# Mutations in a minibinder against a Heliorestis putative gamma-glutamylcyclotransferase

Target, a putative gamma-glutamylcyclotransferase from Heliorestis: MNHRLFTYGTLMKAEIIKDFLLRIPSEPIKSLLKGYKKFPSPYGYPYILPDRNWEVEGILWEQLTDKDLQILDDYEGLFENPQLYYRQQESIYIGRRMTKAWVYVGNPDFFLKD

Starting binder: MKLLTLEELYELAKRMFKEAEENSKSEEEWEEYKRQILRILYGVESQLEEIGYKDNEENRKLYRKVKELIKEVKQ

Structure prediction before any mutation:
């Protein structure tokens, strides 16, 4: 099954995503996620949370396999305690066209603790 | 929330790597440490590329150190 992934942090970089997938999965596509706001974190990598008035610029990768997603889920800390990010499908815009893609969204329990 | 500078993030990752080498008790624990360290280091690398590092000697040195540490962590 071929998946799409919208990225807005370290995985936007072809060199970095290649370190995990051992290939560049597709041509990078500049794209937009609406209804989210991007934040810095104390650890130097960003996260996003829902916010109707904001949008996030990023890179869409295509042709990811189930195995690729499992590798990236591990990197994004989905199985850590506390969980860092969770992954969900969102509408991603390429100009006026729209497609569905996975997005890593920050876990408020991790990023907004204290 | 306290934000660290790029140099402070590098030093944090470096300390974490030393602690992981000394204290990991299993392959699973070691892999988890590596993920944490790489998230920080790739974050620093990406920010240096975004703000530009080539015309700033301190940032160029930091970029090189970050790239070297990433190689060490990955092996």
């Amino acid at each position: 099954m071929n998946h799409r992934l919208f990225t807005y942090g370290t995985l936007m970089k072809a060199e970095i995503i290649k370190d995990f997938l051992l290939r560049i999965p597709s041509e990078p596509i500049k794209s937009l996620l609406k209804g989210y706001k991007k934040f810095p974190s104390p650890y130097g990598y960003p996260y996003i949370l829902p916010d109707r008035n904001w949008e996030v610029e990023g890179i869409l990768w295509e042709q990811l396999t189930d195995k690729d997603l499992q590798i990236l889920d591990d990197y994004e800390g989905l199985f850590e305690n506390p969980q860092l990010y969770y992954r969900q499908q969102e509408s991603i815009y390429i100009g006026r066209r729209m497609t569905k893609a996975w997005v890593y969204v920050g876990n408020p329990d991790f990023f907004l603790k204290d | 929330m306290k934000l660290l500078t790029l140099e402070e993030l590098y030093e944090l990752a470096k300390r974490m790597f030393k602690e992981a080498e000394e204290n990991s008790k299993s392959e699973e624990e070691w892999e988890e440490y590596k993920r944490q360290i790489l998230r920080i280091l790739y974050g620093v690398e990406s920010q240096l590329e975004e703000i530009g590092y080539k015309d700033n000697e301190e940032n160029r040195k930091l970029y090189r150190k970050v790239k070297e540490l990433i190689k060490e962590v990955k092996q």

All structures and outcomes below were computed rather than measured, and real binding may differ.

## Trial 1: Asparagine in place of Arg39

With asparagine in place of the binder's Arg39, computed binding went down sharply. From helix 2, the arginine had lain against the target's Tyr45, Tyr75 and Leu84, hydrogen-bonded to the Tyr75 backbone and formed a salt bridge with Glu80. Short, neutral asparagine probably could not replace these interactions, although the mutant could not be placed reliably on the target.

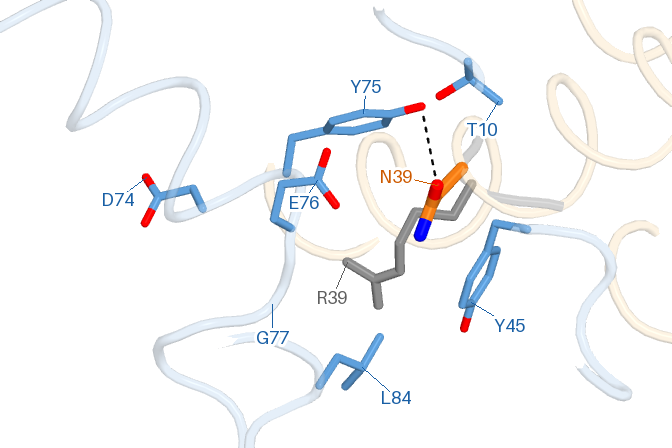
Asparagine (orange) in place of Arg39 (gray), with target residues including Tyr45, Tyr75 and Leu84 (blue). Here and below, any dashes link polar atoms that lie close in one sampled model; some don't hold up in repeat predictions, and the text doesn't count them.

## Trial 2: Isoleucine in place of Leu9 and Lys74

Isoleucine in place of both Leu9 and Lys74 greatly reduced predicted binding. Leu9, in helix 1, had rested on the target's loop residues Tyr43 and Gly44, which isoleucine only grazed. In helix 3, the salt bridge from Lys74 to the target's Asp19 disappeared. Either loss could have contributed.

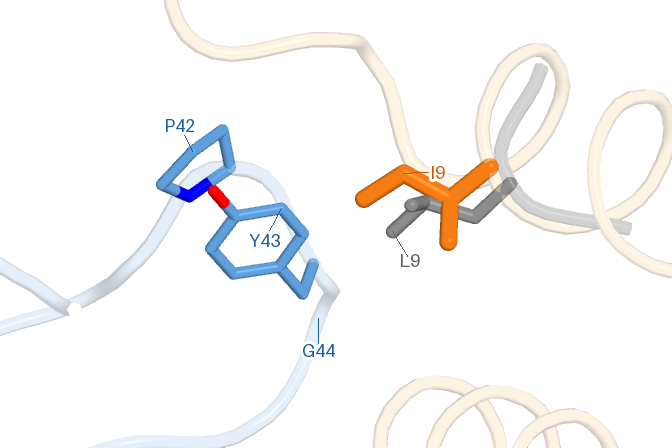
Isoleucine in place of Leu9, with target Pro42, Tyr43 and Gly44.

## Trial 3: Alanine in place of Lys74

Alanine in place of Lys74 was predicted to be harmless, although it made no lasting contact with the target. The salt bridge to the target's Asp19 thus seemed dispensable, casting suspicion on position 9 in the previous trial. The working design kept its lysine.

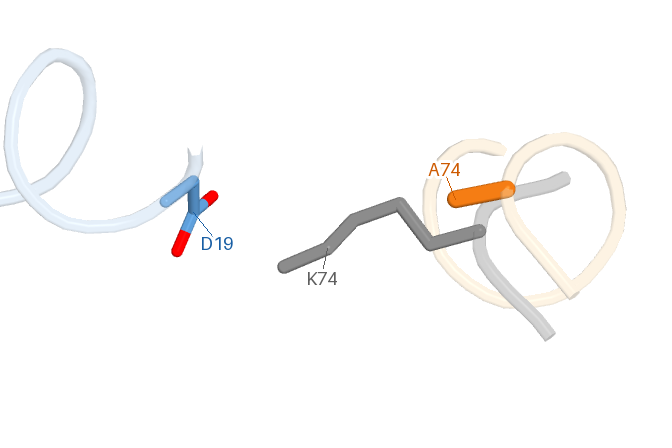
Alanine in place of Lys74, with target Asp19.

## Trial 4: Valine in place of Ser46

Valine in place of Ser46 improved predicted binding and entered the working design. The serine, in helix 2, had only brushed the target's Thr10, Lys13 and Ile16. Valine settled against Thr10, suggesting that a compact nonpolar group filled this space better than a hydroxyl. The binder's Glu45 also gained a salt bridge to the target's Lys13, and Glu49 drew closer to that lysine.

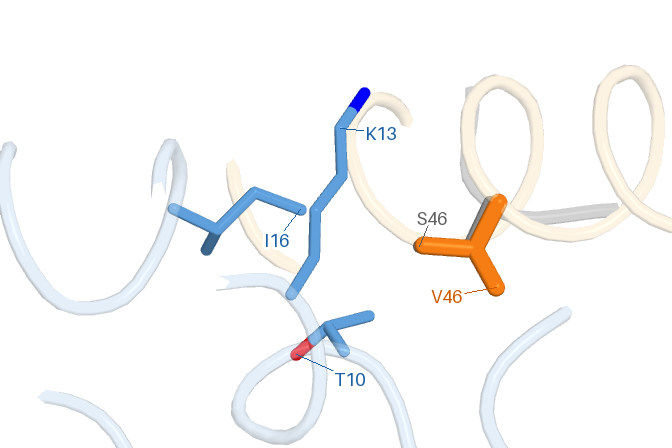
Valine in place of Ser46, with target Thr10, Lys13 and Ile16.

## Trial 5: Asparagine in place of Leu38

Computed binding went down with asparagine in place of Leu38. Both side chains made only marginal contact with the target's Tyr75, so the interface did not explain the result. Asparagine, which favors helices less than leucine does, may have weakened helix 2.

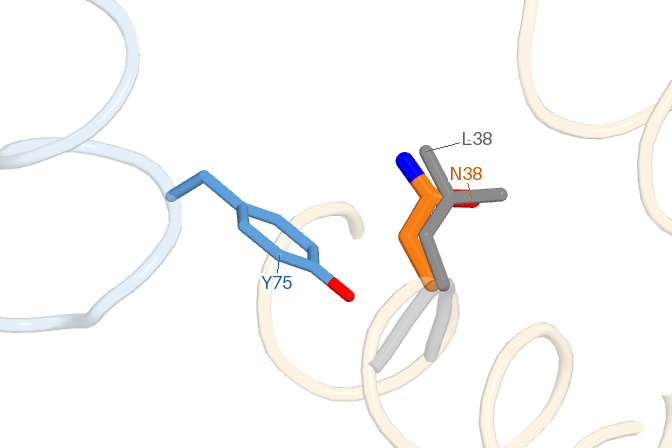
Asparagine in place of Leu38, with target Tyr75.

## Trial 6: Leucine in place of Lys2

Leucine in place of Lys2 left predicted binding unchanged and was not retained. Either residue, in the binder's N-terminal loop, scarcely reached the target's Pro42, which probably made the charge unimportant.

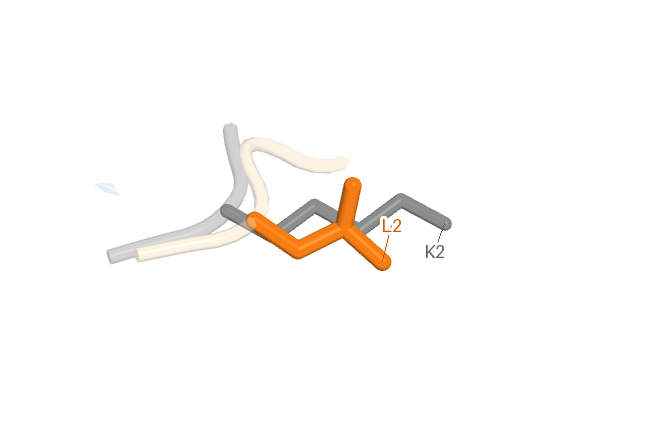
Leucine in place of Lys2, with no target residue near enough to show.

## Trial 7: Leucine in place of Arg39

Leucine in place of Arg39 was predicted to be very harmful. It preserved contact with the target's Tyr45 and Tyr75 but lost Leu84, the backbone hydrogen bond and the Glu80 salt bridge. Nonpolar contact with the two rings was apparently insufficient without arginine's long reach and charged tip.

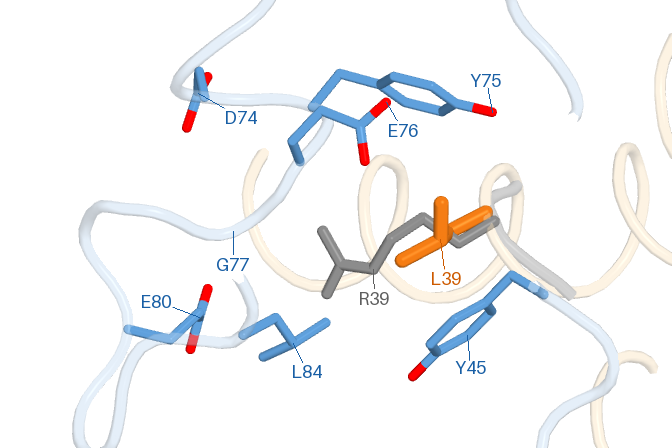
Leucine in place of Arg39, with target Tyr45, Tyr75, Glu80 and Leu84.

## Trial 8: Phenylalanine in place of Tyr42

Predicted binding was unchanged by phenylalanine in place of the binder's Tyr42. The ring still sat against the target's Thr10, Ile16, Phe20 and Tyr75, losing only the hydrogen bond to Asp19. The hydroxyl therefore appeared optional on this largely nonpolar patch. Tyrosine stayed in the working design.

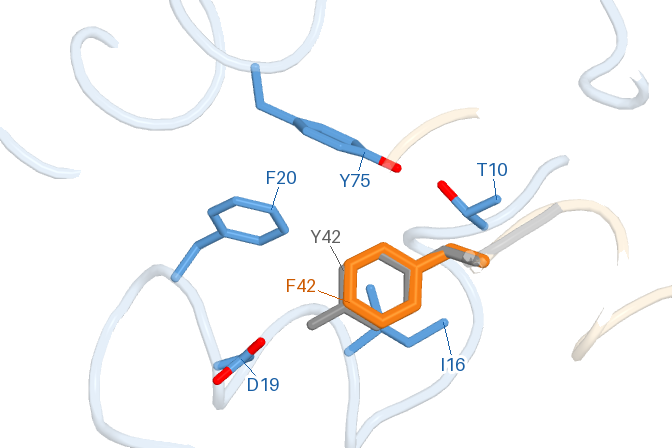
Phenylalanine in place of Tyr42, with target Thr10, Ile16, Asp19, Phe20 and Tyr75.

## Trial 9: Arginine in place of Lys2 and tyrosine in place of Arg39

With arginine in place of Lys2 and tyrosine in place of Arg39, computed binding went down steeply. Position 2 remained peripheral. Tyr39 contacted the target's Tyr45 and Tyr75 and hydrogen-bonded to Glu76 and Tyr85, but lacked arginine's bonds to Glu80 and the Tyr75 backbone. The binder's Tyr42 also lost contact with Tyr75. Earlier single mutations made position 39 the likelier cause.

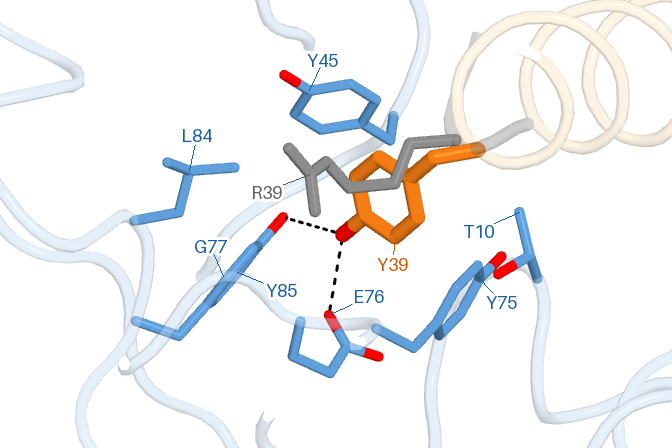
Tyrosine in place of Arg39, with target Tyr45, Tyr75, Glu76 and Tyr85.

## Trial 10: Phenylalanine in place of Leu9

Phenylalanine in place of Leu9 strongly reduced predicted binding. It kept the contacts with the target's Tyr43 and Gly44 and added Pro42, so lost contact was not the explanation. Leucine's particular shape may have fitted better between this loop and the rest of the binder.

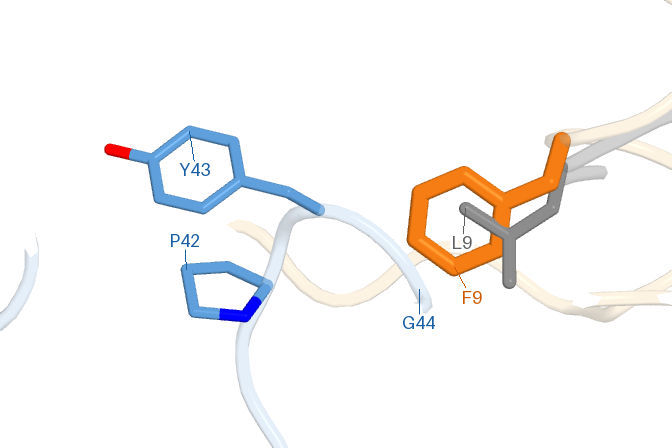
Phenylalanine in place of Leu9, with target Pro42, Tyr43 and Gly44.

## Trial 11: Glutamate in place of Arg35 and valine in place of Tyr42

Glutamate in place of Arg35, together with valine in place of Tyr42, was predicted to be severely harmful. No dependable arrangement of the complex emerged. Arg35 had touched the target's Asp74 and paired with Glu80, acidic residues that would be expected to repel glutamate, while valine would cover less of the nonpolar patch than a ring. The two effects could not be separated.

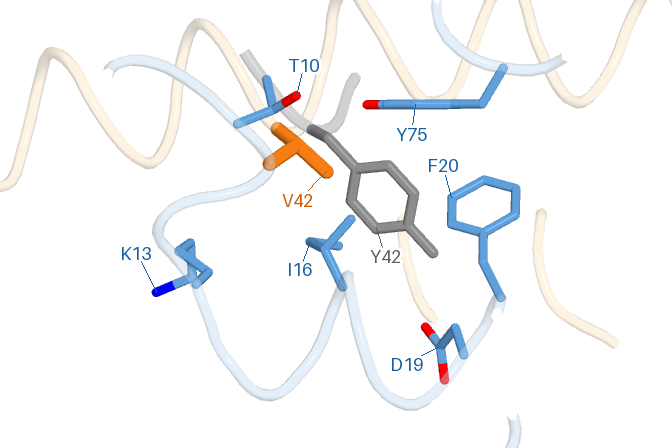
Valine in place of Tyr42, with target Thr10, Ile16, Phe20 and Tyr75.

## Trial 12: Leucine in place of Ile40 and lysine in place of Glu50

Predicted binding was reduced by leucine in place of Ile40 combined with lysine in place of Glu50, both in helix 2. Leu40 made firmer contact with the target's Tyr43, whereas position 50 lost its faint contact with Met12. The binder's Leu3 and Leu9 slipped away from the target's Pro40 and Gly44, respectively, a shift that may have outweighed the local gain.

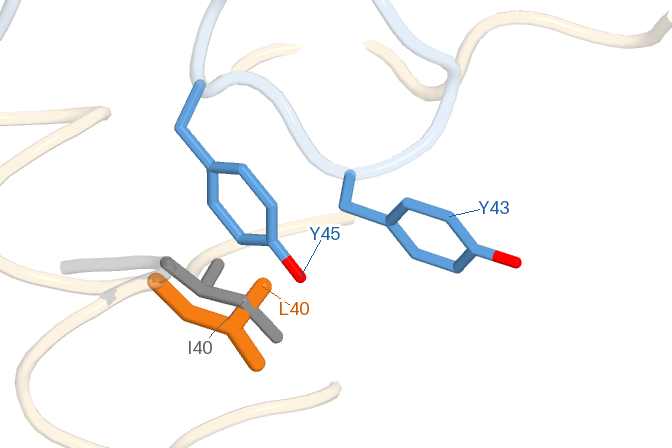
Leucine in place of Ile40, with target Tyr43 and Tyr45.

## Trial 13: Alanine in place of Leu9 and tyrosine in place of Arg35

Alanine in place of Leu9 with tyrosine in place of Arg35 made computed binding go down. Ala9 hardly reached the target's Tyr43. Tyr35 lay against the target's Phe20, Asp74 and Tyr75 but gave up the Glu80 salt bridge. Either loss might have been responsible, and a new backbone hydrogen bond from the binder's Leu4 to the target's Pro42 did not compensate.

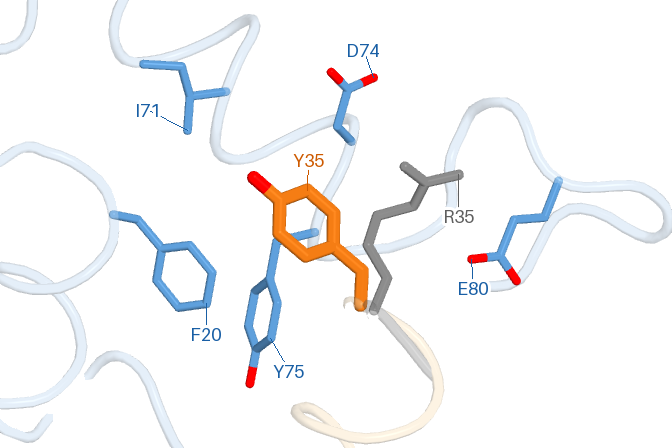
Tyrosine in place of Arg35, with target Phe20, Asp74, Tyr75 and Glu80.

## Trial 14: Isoleucine in place of Gly43

Isoleucine in place of Gly43, in helix 2, was predicted to be harmful. It pressed against the target's Thr10, Gly44 and Tyr45, where glycine had made little contact. However, the binder's Gln47 lost its hydrogen bond to the Gly44 backbone, and Glu45 lost its salt bridge to the target's Lys13. The branched side chain was probably too bulky for this close approach.

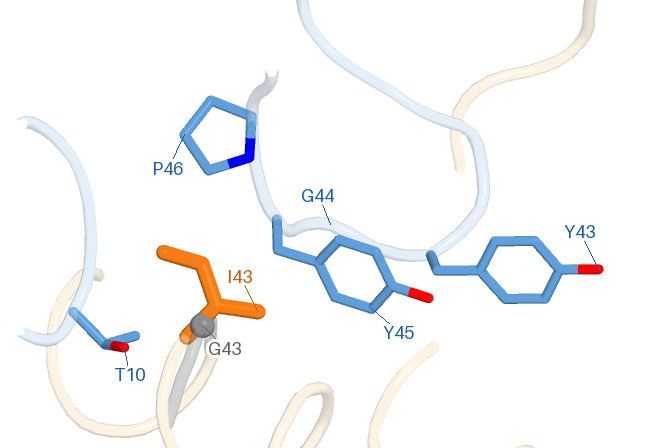
Isoleucine in place of Gly43, with target Thr10, Gly44 and Tyr45.

## Trial 15: Glutamine in place of Met1 and alanine in place of Gly43

Computed binding went up with glutamine in place of Met1 and alanine in place of Gly43, and both joined the working design. Gln1 rested on the target's Pro42 as methionine had. Ala43 reached the target's Gly44 and Tyr45 without disturbing the hydrogen bond from the binder's Gln47. Its methyl group may have filled a small gap and steadied the helix, though neither mutation was tested alone.

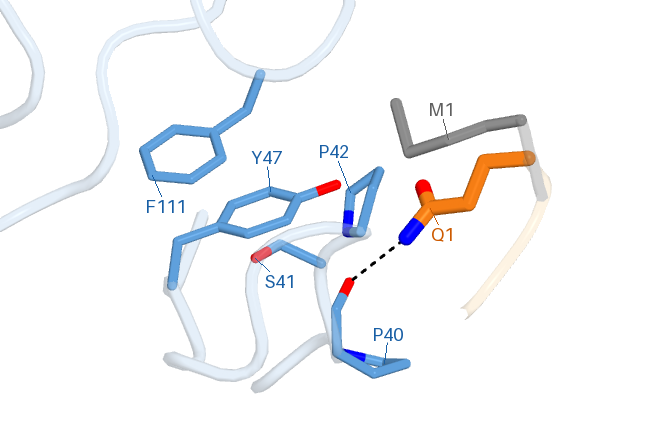
Glutamine in place of Met1, with target Pro40, Ser41 and Pro42.

## Trial 16: Arginine in place of Tyr63 and Lys67

Arginine in place of both Tyr63 and Lys67 was predicted to be harmless but was not carried forward. The original helix 3 residues had lain near the target's Lys13, whereas neither arginine held a contact. The binder's Glu45 and Glu49 also lost their salt bridges to Lys13, suggesting that these added little, or that moving Lys67's like charge away offset the loss.

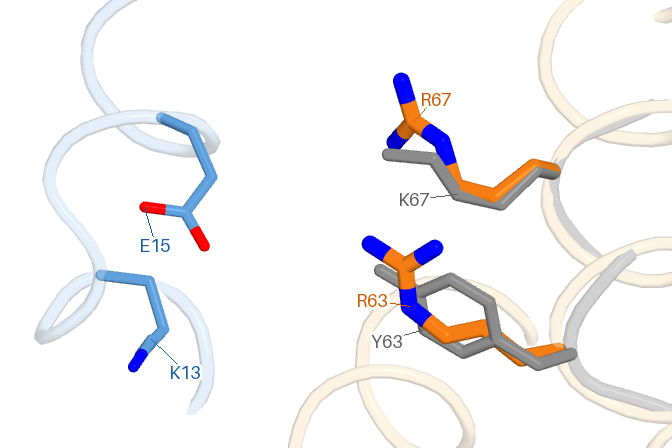
Arginine in place of Tyr63 and Lys67, with target Lys13 and Glu15.

## Trial 17: Aspartate in place of Glu45

With aspartate in place of Glu45, predicted binding was unchanged, and glutamate was kept. The shorter side chain gave up both a salt bridge to the target's Lys13 and an unfavorable approach to Glu15. These effects may have cancelled, or both may have been weak.

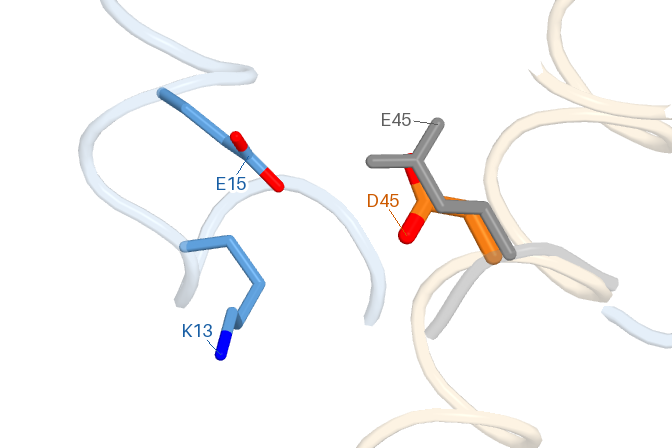
Aspartate in place of Glu45, with target Lys13 and Glu15.

## The final design and the target's preferences

The best design came from trial 15, with glutamine in place of Met1, alanine in place of Gly43 and valine in place of Ser46. Its predicted binding was greatly improved over the start, and its interface was modelled with confidence.

Final binder: QKLLTLEELYELAKRMFKEAEENSKSEEEWEEYKRQILRILYAVEVQLEEIGYKDNEENRKLYRKVKELIKEVKQ

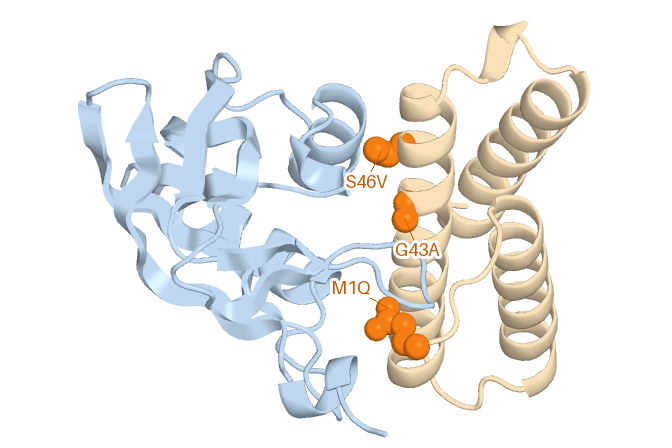
The final complex, with the target in pale blue, the binder in pale orange and the mutated side chains as orange spheres.

The predictions favored an interface carried by binder helix 2. Position 39 needed arginine, which spanned the target's Tyr45 and Tyr75 and paired with Glu80. Arg35 also suited this acidic region, and an aromatic ring at 42 suited the patch around Ile16 and Phe20, although Arg35 and that ring were removed only in double mutants. Compact nonpolar residues fitted near the target's Thr10 and Gly44: valine at 46 and probably alanine at 43. In helix 1, leucine at 9 was preferred against the target's Tyr43 and Gly44.

Binder positions 2, 45, 63, 67 and 74 tolerated some change, and the salt bridges to the target's Lys13 and Asp19 appeared expendable. The predictions argued against replacing Arg39 or Leu9, placing asparagine at 38, or crowding position 43, even when the new side chain made more contact with the target.